# Designing a minibinder against NusB

The target is the transcription antitermination factor NusB from Deinococcus.

Target sequence: MTDAPRRPQRPRPSGDRPGPFNPARELAVRVLLRVLDADAFAAPTLDAALQQAHLPTRDAGLATHIVYGTLRHAPSLTRSLNALLTGDTHPKTRTLLMAGAFEKLFLGTPPHAVASEYVNLARGARLAPRAS

Starting binder, the first template: MSSEEEEISIKILIKVIIAVLSSDESKKVKKKQIKKAIKQYEKLVKKYPNKEYEKQLEVNKKFLKKLEQ

Co-folded model of the target and the binder:
């Protein structure tokens, strides 16, 4: 009789370490901004961006998951964000916050990592199309 | 390129959004985390006076008030 009151908390073994730089989120937010703010079609916009970026398969998968997951849940995410954001919130900021919310809620990314990653994207020039 | 105050604003707003959307936490824990974020946002508004930040602060205070009802 061996009773170990431990629960395994790793449903899958890891060879999948997060890299120190992850461009998947940057690409996903760029695509989401075009879809949500400029009415671009998600599939061709994402496909073109992925072909051009030459991401590793894992990063391409993450970007794909963030784009489609955020769009799938956009009505409920938008409703929640509308209660928390002014109507004047810049589309880039709103898009960053939607993607971060999706990632936290549906991918389980730790809150600190979500905050760190998406603030870094706001800092980067790649999402700031208007000259300052 | 990016402004320091905008980065601080986004960081605080992410914390508010995460607190609100965390389905596994009690209403009491959510209120505590939202109150903490609002206090941080008040400091931002004092350091960088801006009507947009003031509006954002008021939206978040209204939400907290509704949650307390």

All structures and outcomes here are computed predictions, not laboratory measurements.

## Q to K at position 40, F to Y at 63

In what direction, if any, would binder K40 with Y63 move binding?

Prediction: Sharply downward.

F63, in helix 3, rests against target A83 and L84, whereas Y63 holds no steady contact. Its hydroxyl may suit that nonpolar patch poorly. Position 40 stays off the interface, and neither replacement is kept.

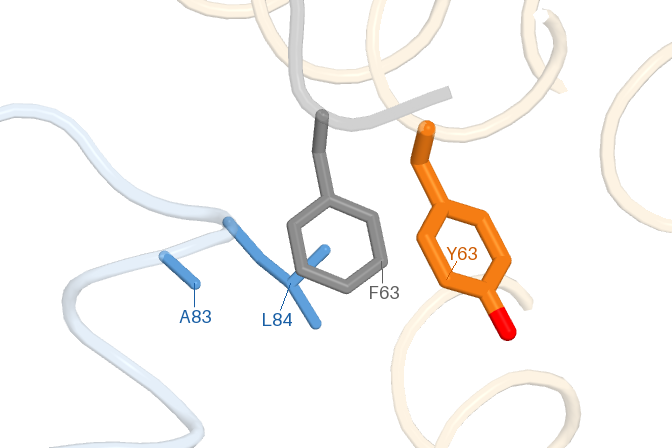
F to Y at position 63 beside A83 and L84, with the old side chain gray, the new orange and target residues blue. These views use one predicted model apiece and draw its polar contacts as dashes; some don't hold up in repeat predictions, and the text doesn't count them.

## M to N at position 1, I to F at 14

Could N1 with F14 give the binder a tighter hold?

Prediction: Yes, a tighter hold.

In helix 1, I14 meets target L97, A115 and Y118. F14 adds G100, V114 and V119, plausibly filling the hydrophobic hollow more completely. Position 1 makes no lasting contact either way. This variant becomes the template.

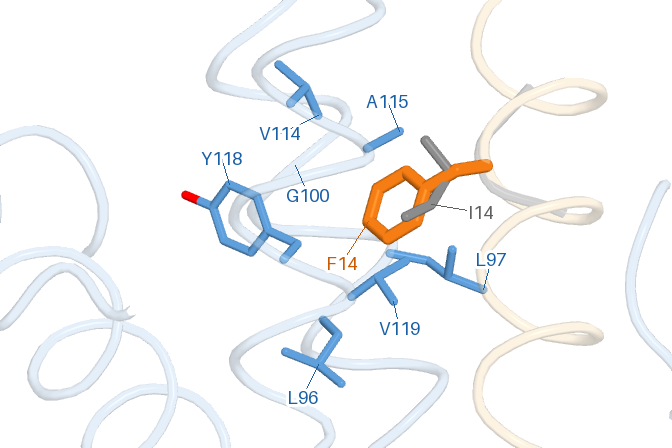
I to F at position 14 among target L97, G100, V114, A115 and Y118.

## K to A at position 11, F to W at 14

How does binder A11 with W14 change affinity?

Prediction: Probably lowers it greatly.

No reliable bound arrangement emerges. K11 only grazes target V119, so the likelier cause is tryptophan overfilling the space that F14 occupies. The template stands.

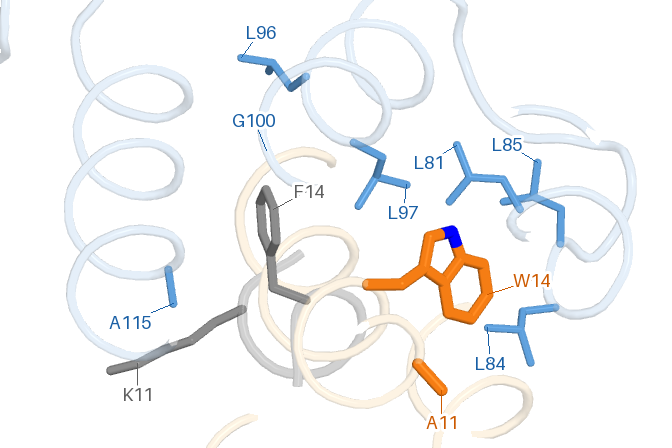
F to W at position 14 and K to A at 11, with target L96, L97, G100 and A115.

## E to D at position 7, F to I at 63

Is the D7, I63 variant a gain or a loss for binding?

Prediction: Seemingly a large loss.

Binder D7 preserves the salt bridge to target R123. I63 retains target L84 but loses A83, and binder N60 loses its hydrogen bond to L84's backbone. A poorer helix 3 fit may explain the rejection.

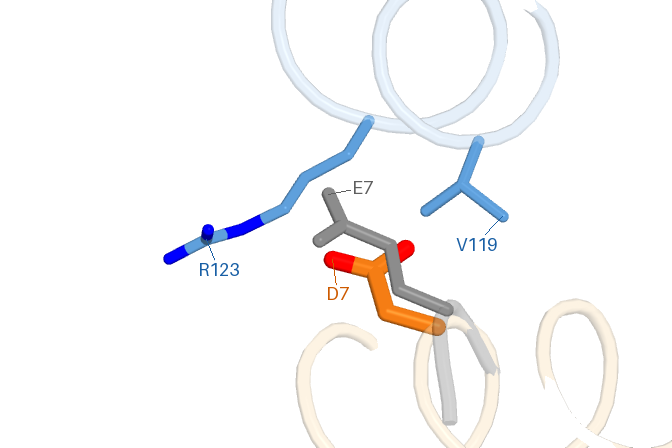
E to D at position 7 near target V119 and R123.

## E to F at position 6, I to L at 18

Where does the F6, L18 variant belong: stronger binder, weaker binder or no change?

Prediction: Much weaker binder.

Binder F6 reaches target A122, where E6 has no steady partner. L18 adds target V114 to the K104 and P111 that I18 touches. These added contacts do not explain the drop, and the template stays.

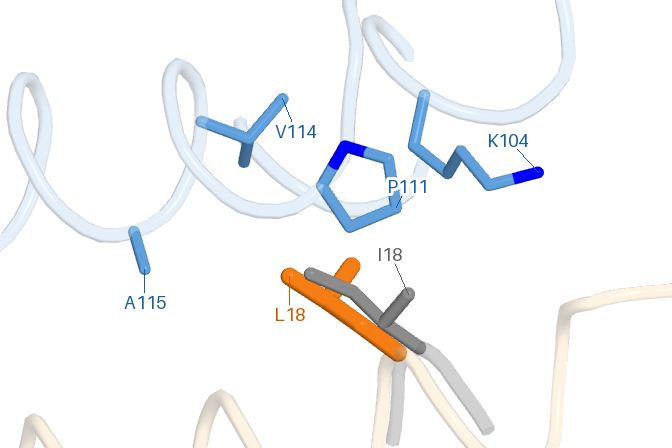
I to L at position 18 beside target K104, P111 and V114.

## E to A at position 7, I to L at 18

Suppose A7 and L18 are present. Would the binder be poorer?

Prediction: No, a better one.

A7 still touches target R123, while binder E4 takes over the salt bridge. L18 again adds target V114. Its presence here suggests F6 is the previous variant's problem, though neither replacement is tested alone. Both enter the template.

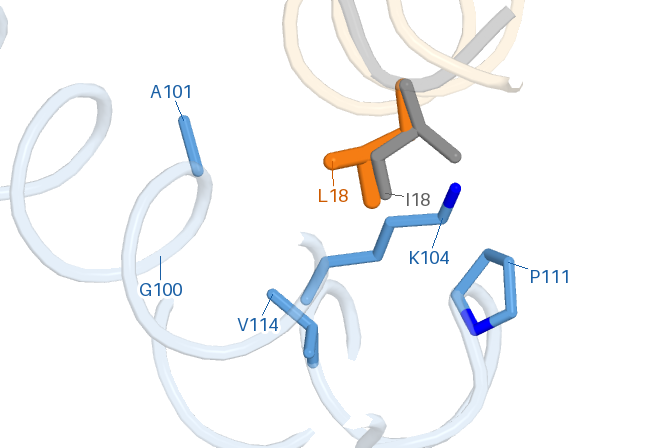
I to L at position 18 with target G100, A101, K104, P111 and V114.

## I to R at position 10, L to E at 18

Which way, if any, would binder R10 with E18 move binding?

Prediction: Steeply downward.

The complex cannot be modelled with confidence. In the template, which remains, I10 lies against target T93 and L18 against K104, P111 and V114. Burying charge at either site is probably costly.

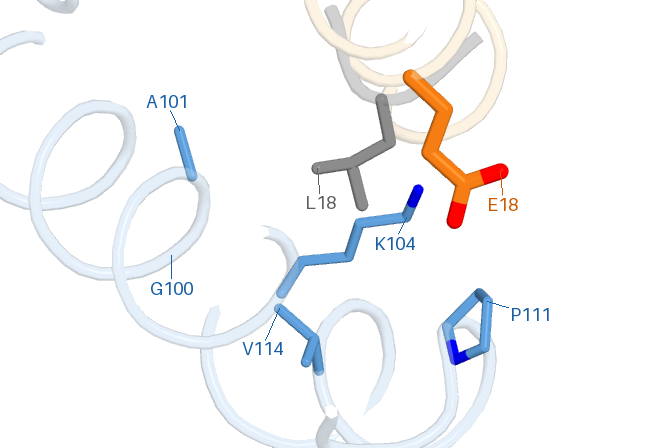
L to E at position 18 near target K104, P111 and V114.

## E to D at position 6, V to D at 59

Could D6 with D59 tighten the binder's hold?

Prediction: No, a far looser hold.

No dependable placement is found. Binder E6 merely brushes target T93, but V59 covers target L84, an unlikely partner for a carboxylate. Both replacements are dropped.

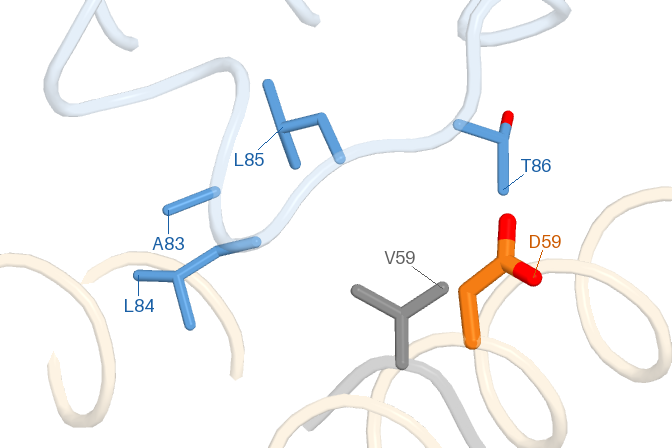
V to D at position 59 beside target L84 and T86.

## E to K at position 6, L to I at 21

What does binder K6 with I21 do to affinity?

Prediction: Probably leaves it about unchanged.

K6 gives up a marginal contact with target T93. I21 keeps L21's partner, target L105, and adds A101. The charge reversal and similarly sized hydrophobe seem tolerated, but are not adopted.

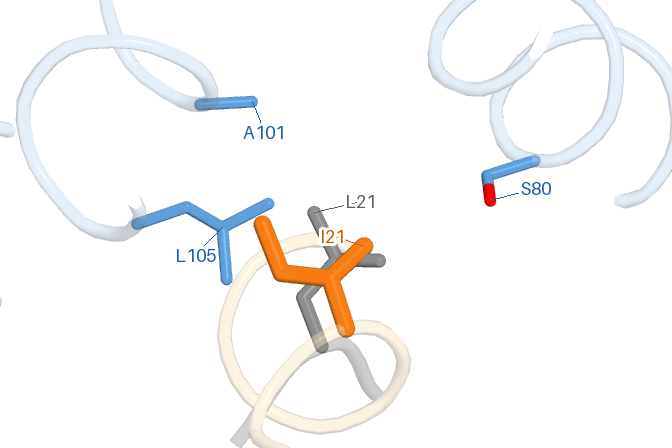
L to I at position 21 near target S80, A101 and L105.

## V to F at position 16, Q to D at 56

Would you call the F16, D56 variant a gain or a loss for binding?

Prediction: Seemingly a heavy loss.

The binder finds no convincing position. Its Q56 hydrogen-bonds to the backbone of target L84 and T86, which the shorter, charged aspartate probably cannot reproduce. F16 might also crowd L84, which V16 only skims. Neither is kept.

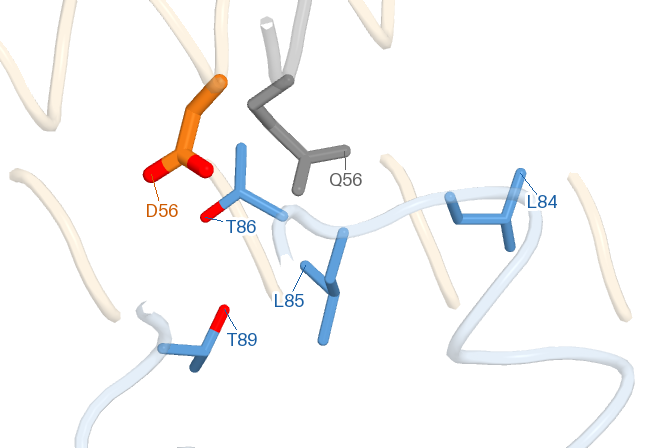
Q to D at position 56 beside target L84, L85 and T86.

## S to Y at position 3, L to W at 21

Sort the Y3, W21 variant: stronger binder, weaker binder or no change?

Prediction: Weaker binder.

Binder Y3 trades a faint contact with target R123 for P129. W21 spreads from target L105 onto L77, S80 and A101, but binder L18 loses V114. The large ring may disturb neighboring packing. The template stands.

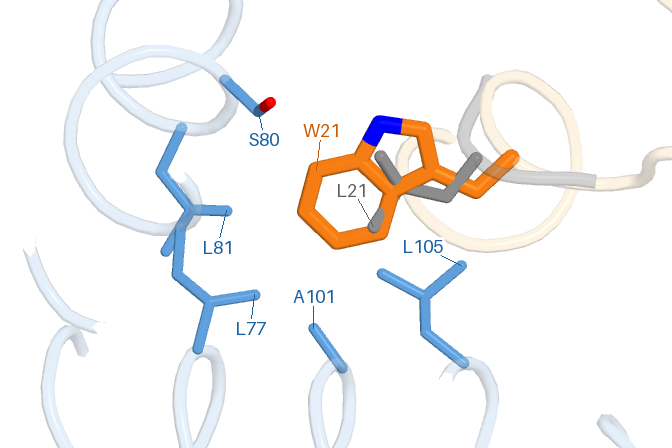
L to W at position 21 among target L77, S80, A101 and L105.

## L to Y at position 18, Q to F at 56

With Y18 and F56, would the binder become poorer?

Prediction: Yes, much poorer.

Y18 loses target V114. F56 touches target T89 but cannot form glutamine's hydrogen bonds, and binder N60's bond to target L84 also disappears. Either replacement could be responsible, and both are discarded.

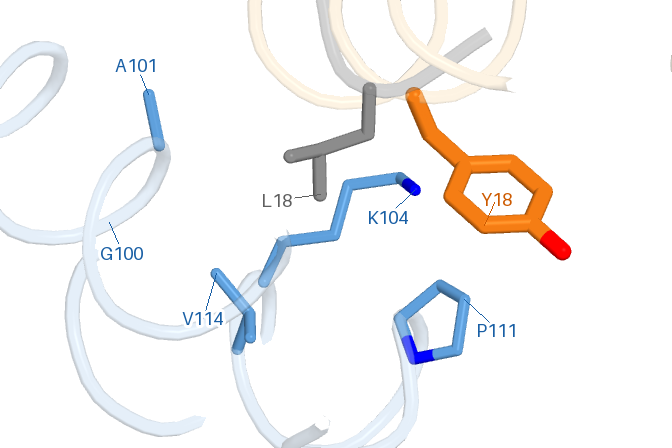
L to Y at position 18 near target K104, P111 and V114.

## I to L at position 17, V to I at 20

In what direction would binder L17 with I20 shift binding?

Prediction: No direction; it stays about level.

Position 17 still meets target L81, L84 and L97, and position 20 still meets L84. This leucine-rich surface appears to accept similar aliphatic shapes. The template is unchanged.

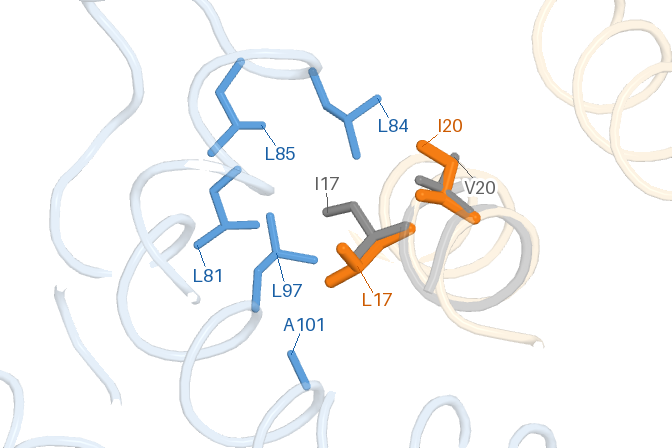
I to L at position 17 and V to I at 20, with target L81, L84 and L97.

## E to R at position 6, Q to R at 56

Could R6 with R56 give the binder a firmer grip?

Prediction: No, a much looser one.

R6 reaches target A131. R56 only grazes target T86 and S132, and the backbone hydrogen bonds from binder positions 56 and 60 vanish. Since position 6 tolerates lysine, losing Q56 is the likelier cause. The variant is dropped.

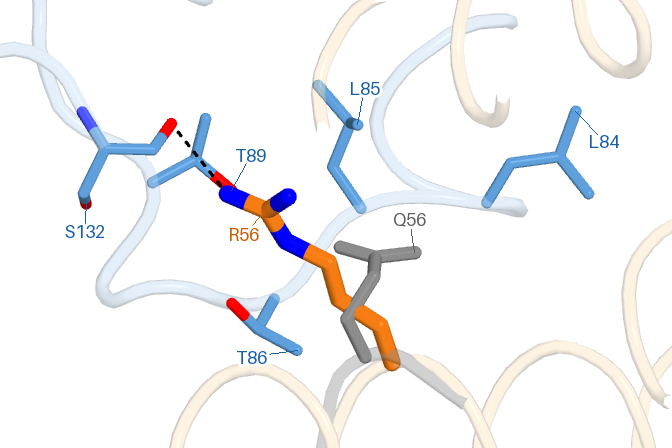
Q to R at position 56 with target L84, T86 and S132.

## A to Y at position 7, I to Y at 10

How does binder Y7 with Y10 affect affinity?

Prediction: Probably lowers it substantially.

Y7 adds target A122 to R123, while Y10 leaves target T93 for L96, V119 and A122. The contacts offer no clear explanation, though two rings one helical turn apart may crowd the interface. The template stays.

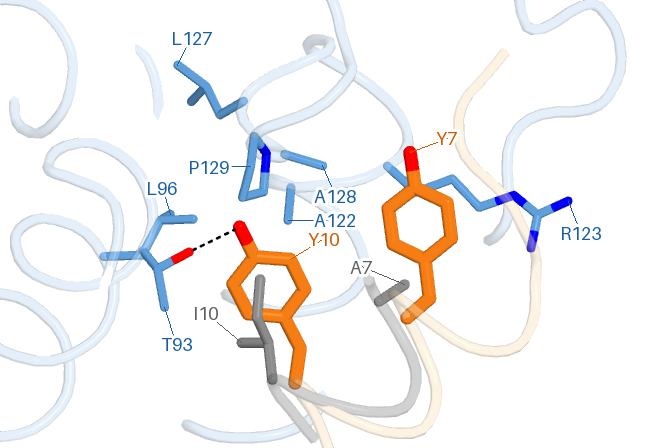
I to Y at position 10 and A to Y at 7, near target T93, L96, A122 and R123.

## S to I at position 2, S to Y at 22

Is the I2, Y22 variant a gain or a loss for binding?

Prediction: Seemingly a gain.

Binder I2 meets target A122 and R123, where S2 has no steady contact. In the loop after helix 1, S22 hydrogen-bonds to target K104. Y22 bonds to K104 through its backbone, lies against target L77, S80, A101 and L105, and hydrogen-bonds to S80 and L77's backbone. Binder L21 moves from L105 to L81 and L84.

Tyrosine plausibly suits this mixed polar and nonpolar site, though I2 may share the credit. This variant becomes the template.

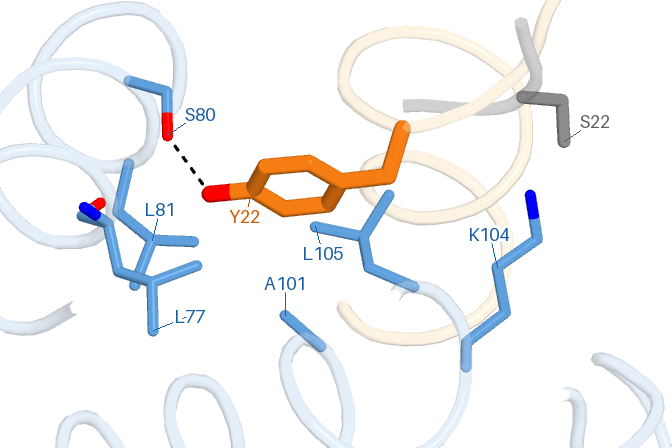
S to Y at position 22 among target L77, S80, A101, K104 and L105.

## L to M at position 21, V to F at 59

Which bin fits the M21, F59 variant: stronger, weaker or unchanged binding?

Prediction: Much weaker.

Binder F59 adds target A83 and L85 to L84 and T86. M21, however, exchanges target L81 and L84 for S80, and binder Y22 loses its bond to L77. Those losses may outweigh the additions, and neither replacement is kept.

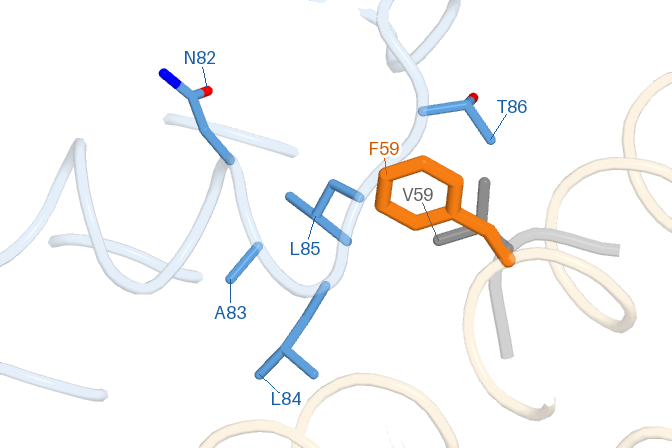
V to F at position 59 beside target A83, L84, L85 and T86.

## E to I at position 4, F to Y at 14

Suppose I4 and Y14 are introduced. Would the binder be poorer?

Prediction: Yes, far poorer.

I4 forfeits the salt bridge to target R123. Y14 hydrogen-bonds to target L96's backbone, but the binder shifts, costing contacts at its positions 21, 22 and 59. The hydroxyl may not fit without displacing helix 1. The template stands.

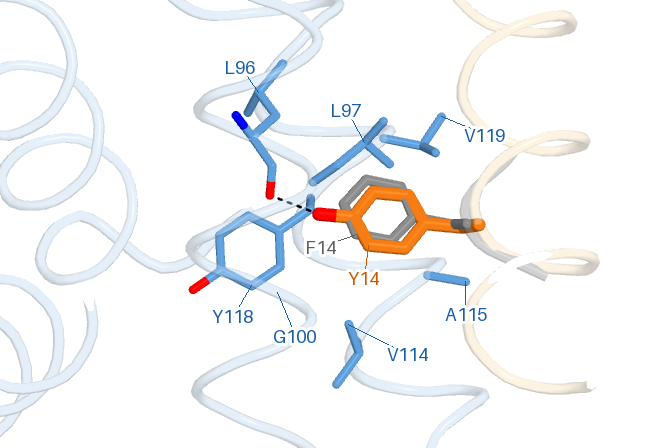
F to Y at position 14 among target L96, L97, G100, A115 and Y118.

## The final design

The best design carries N1, I2, A7, F14, L18 and Y22, and is predicted to bind far better than the starting binder.

Final sequence: NISEEEAISIKILFKVILAVLYSDESKKVKKKQIKKAIKQYEKLVKKYPNKEYEKQLEVNKKFLKKLEQ

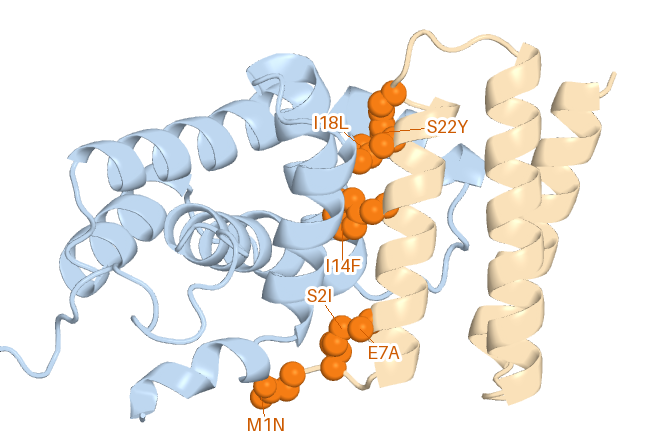
The final complex, with the target pale blue, the binder pale orange and side chains that differ from the start as orange spheres.

## What NusB wants from a binder

The predictions favor a hydrophobic face on binder helix 1: phenylalanine at 14, in the hollow around target L97 and A115, with medium-sized aliphatic side chains at 17, 18, 20 and 21. Beyond it, they favor tyrosine at 22, beside target L77 and S80. Binder I2, E4 and a small A7 surround target R123.

On helix 3, they favor Q56 for hydrogen bonds to the target's backbone, with V59 and F63 covering target L84.

They disfavor rings larger than phenylalanine at 14, charge at binder positions 10, 18 and 59, and replacing Q56 or F63. Extra bulk often adds contacts while predicted binding falls. Because the replacements come in pairs, each single-position preference remains an inference.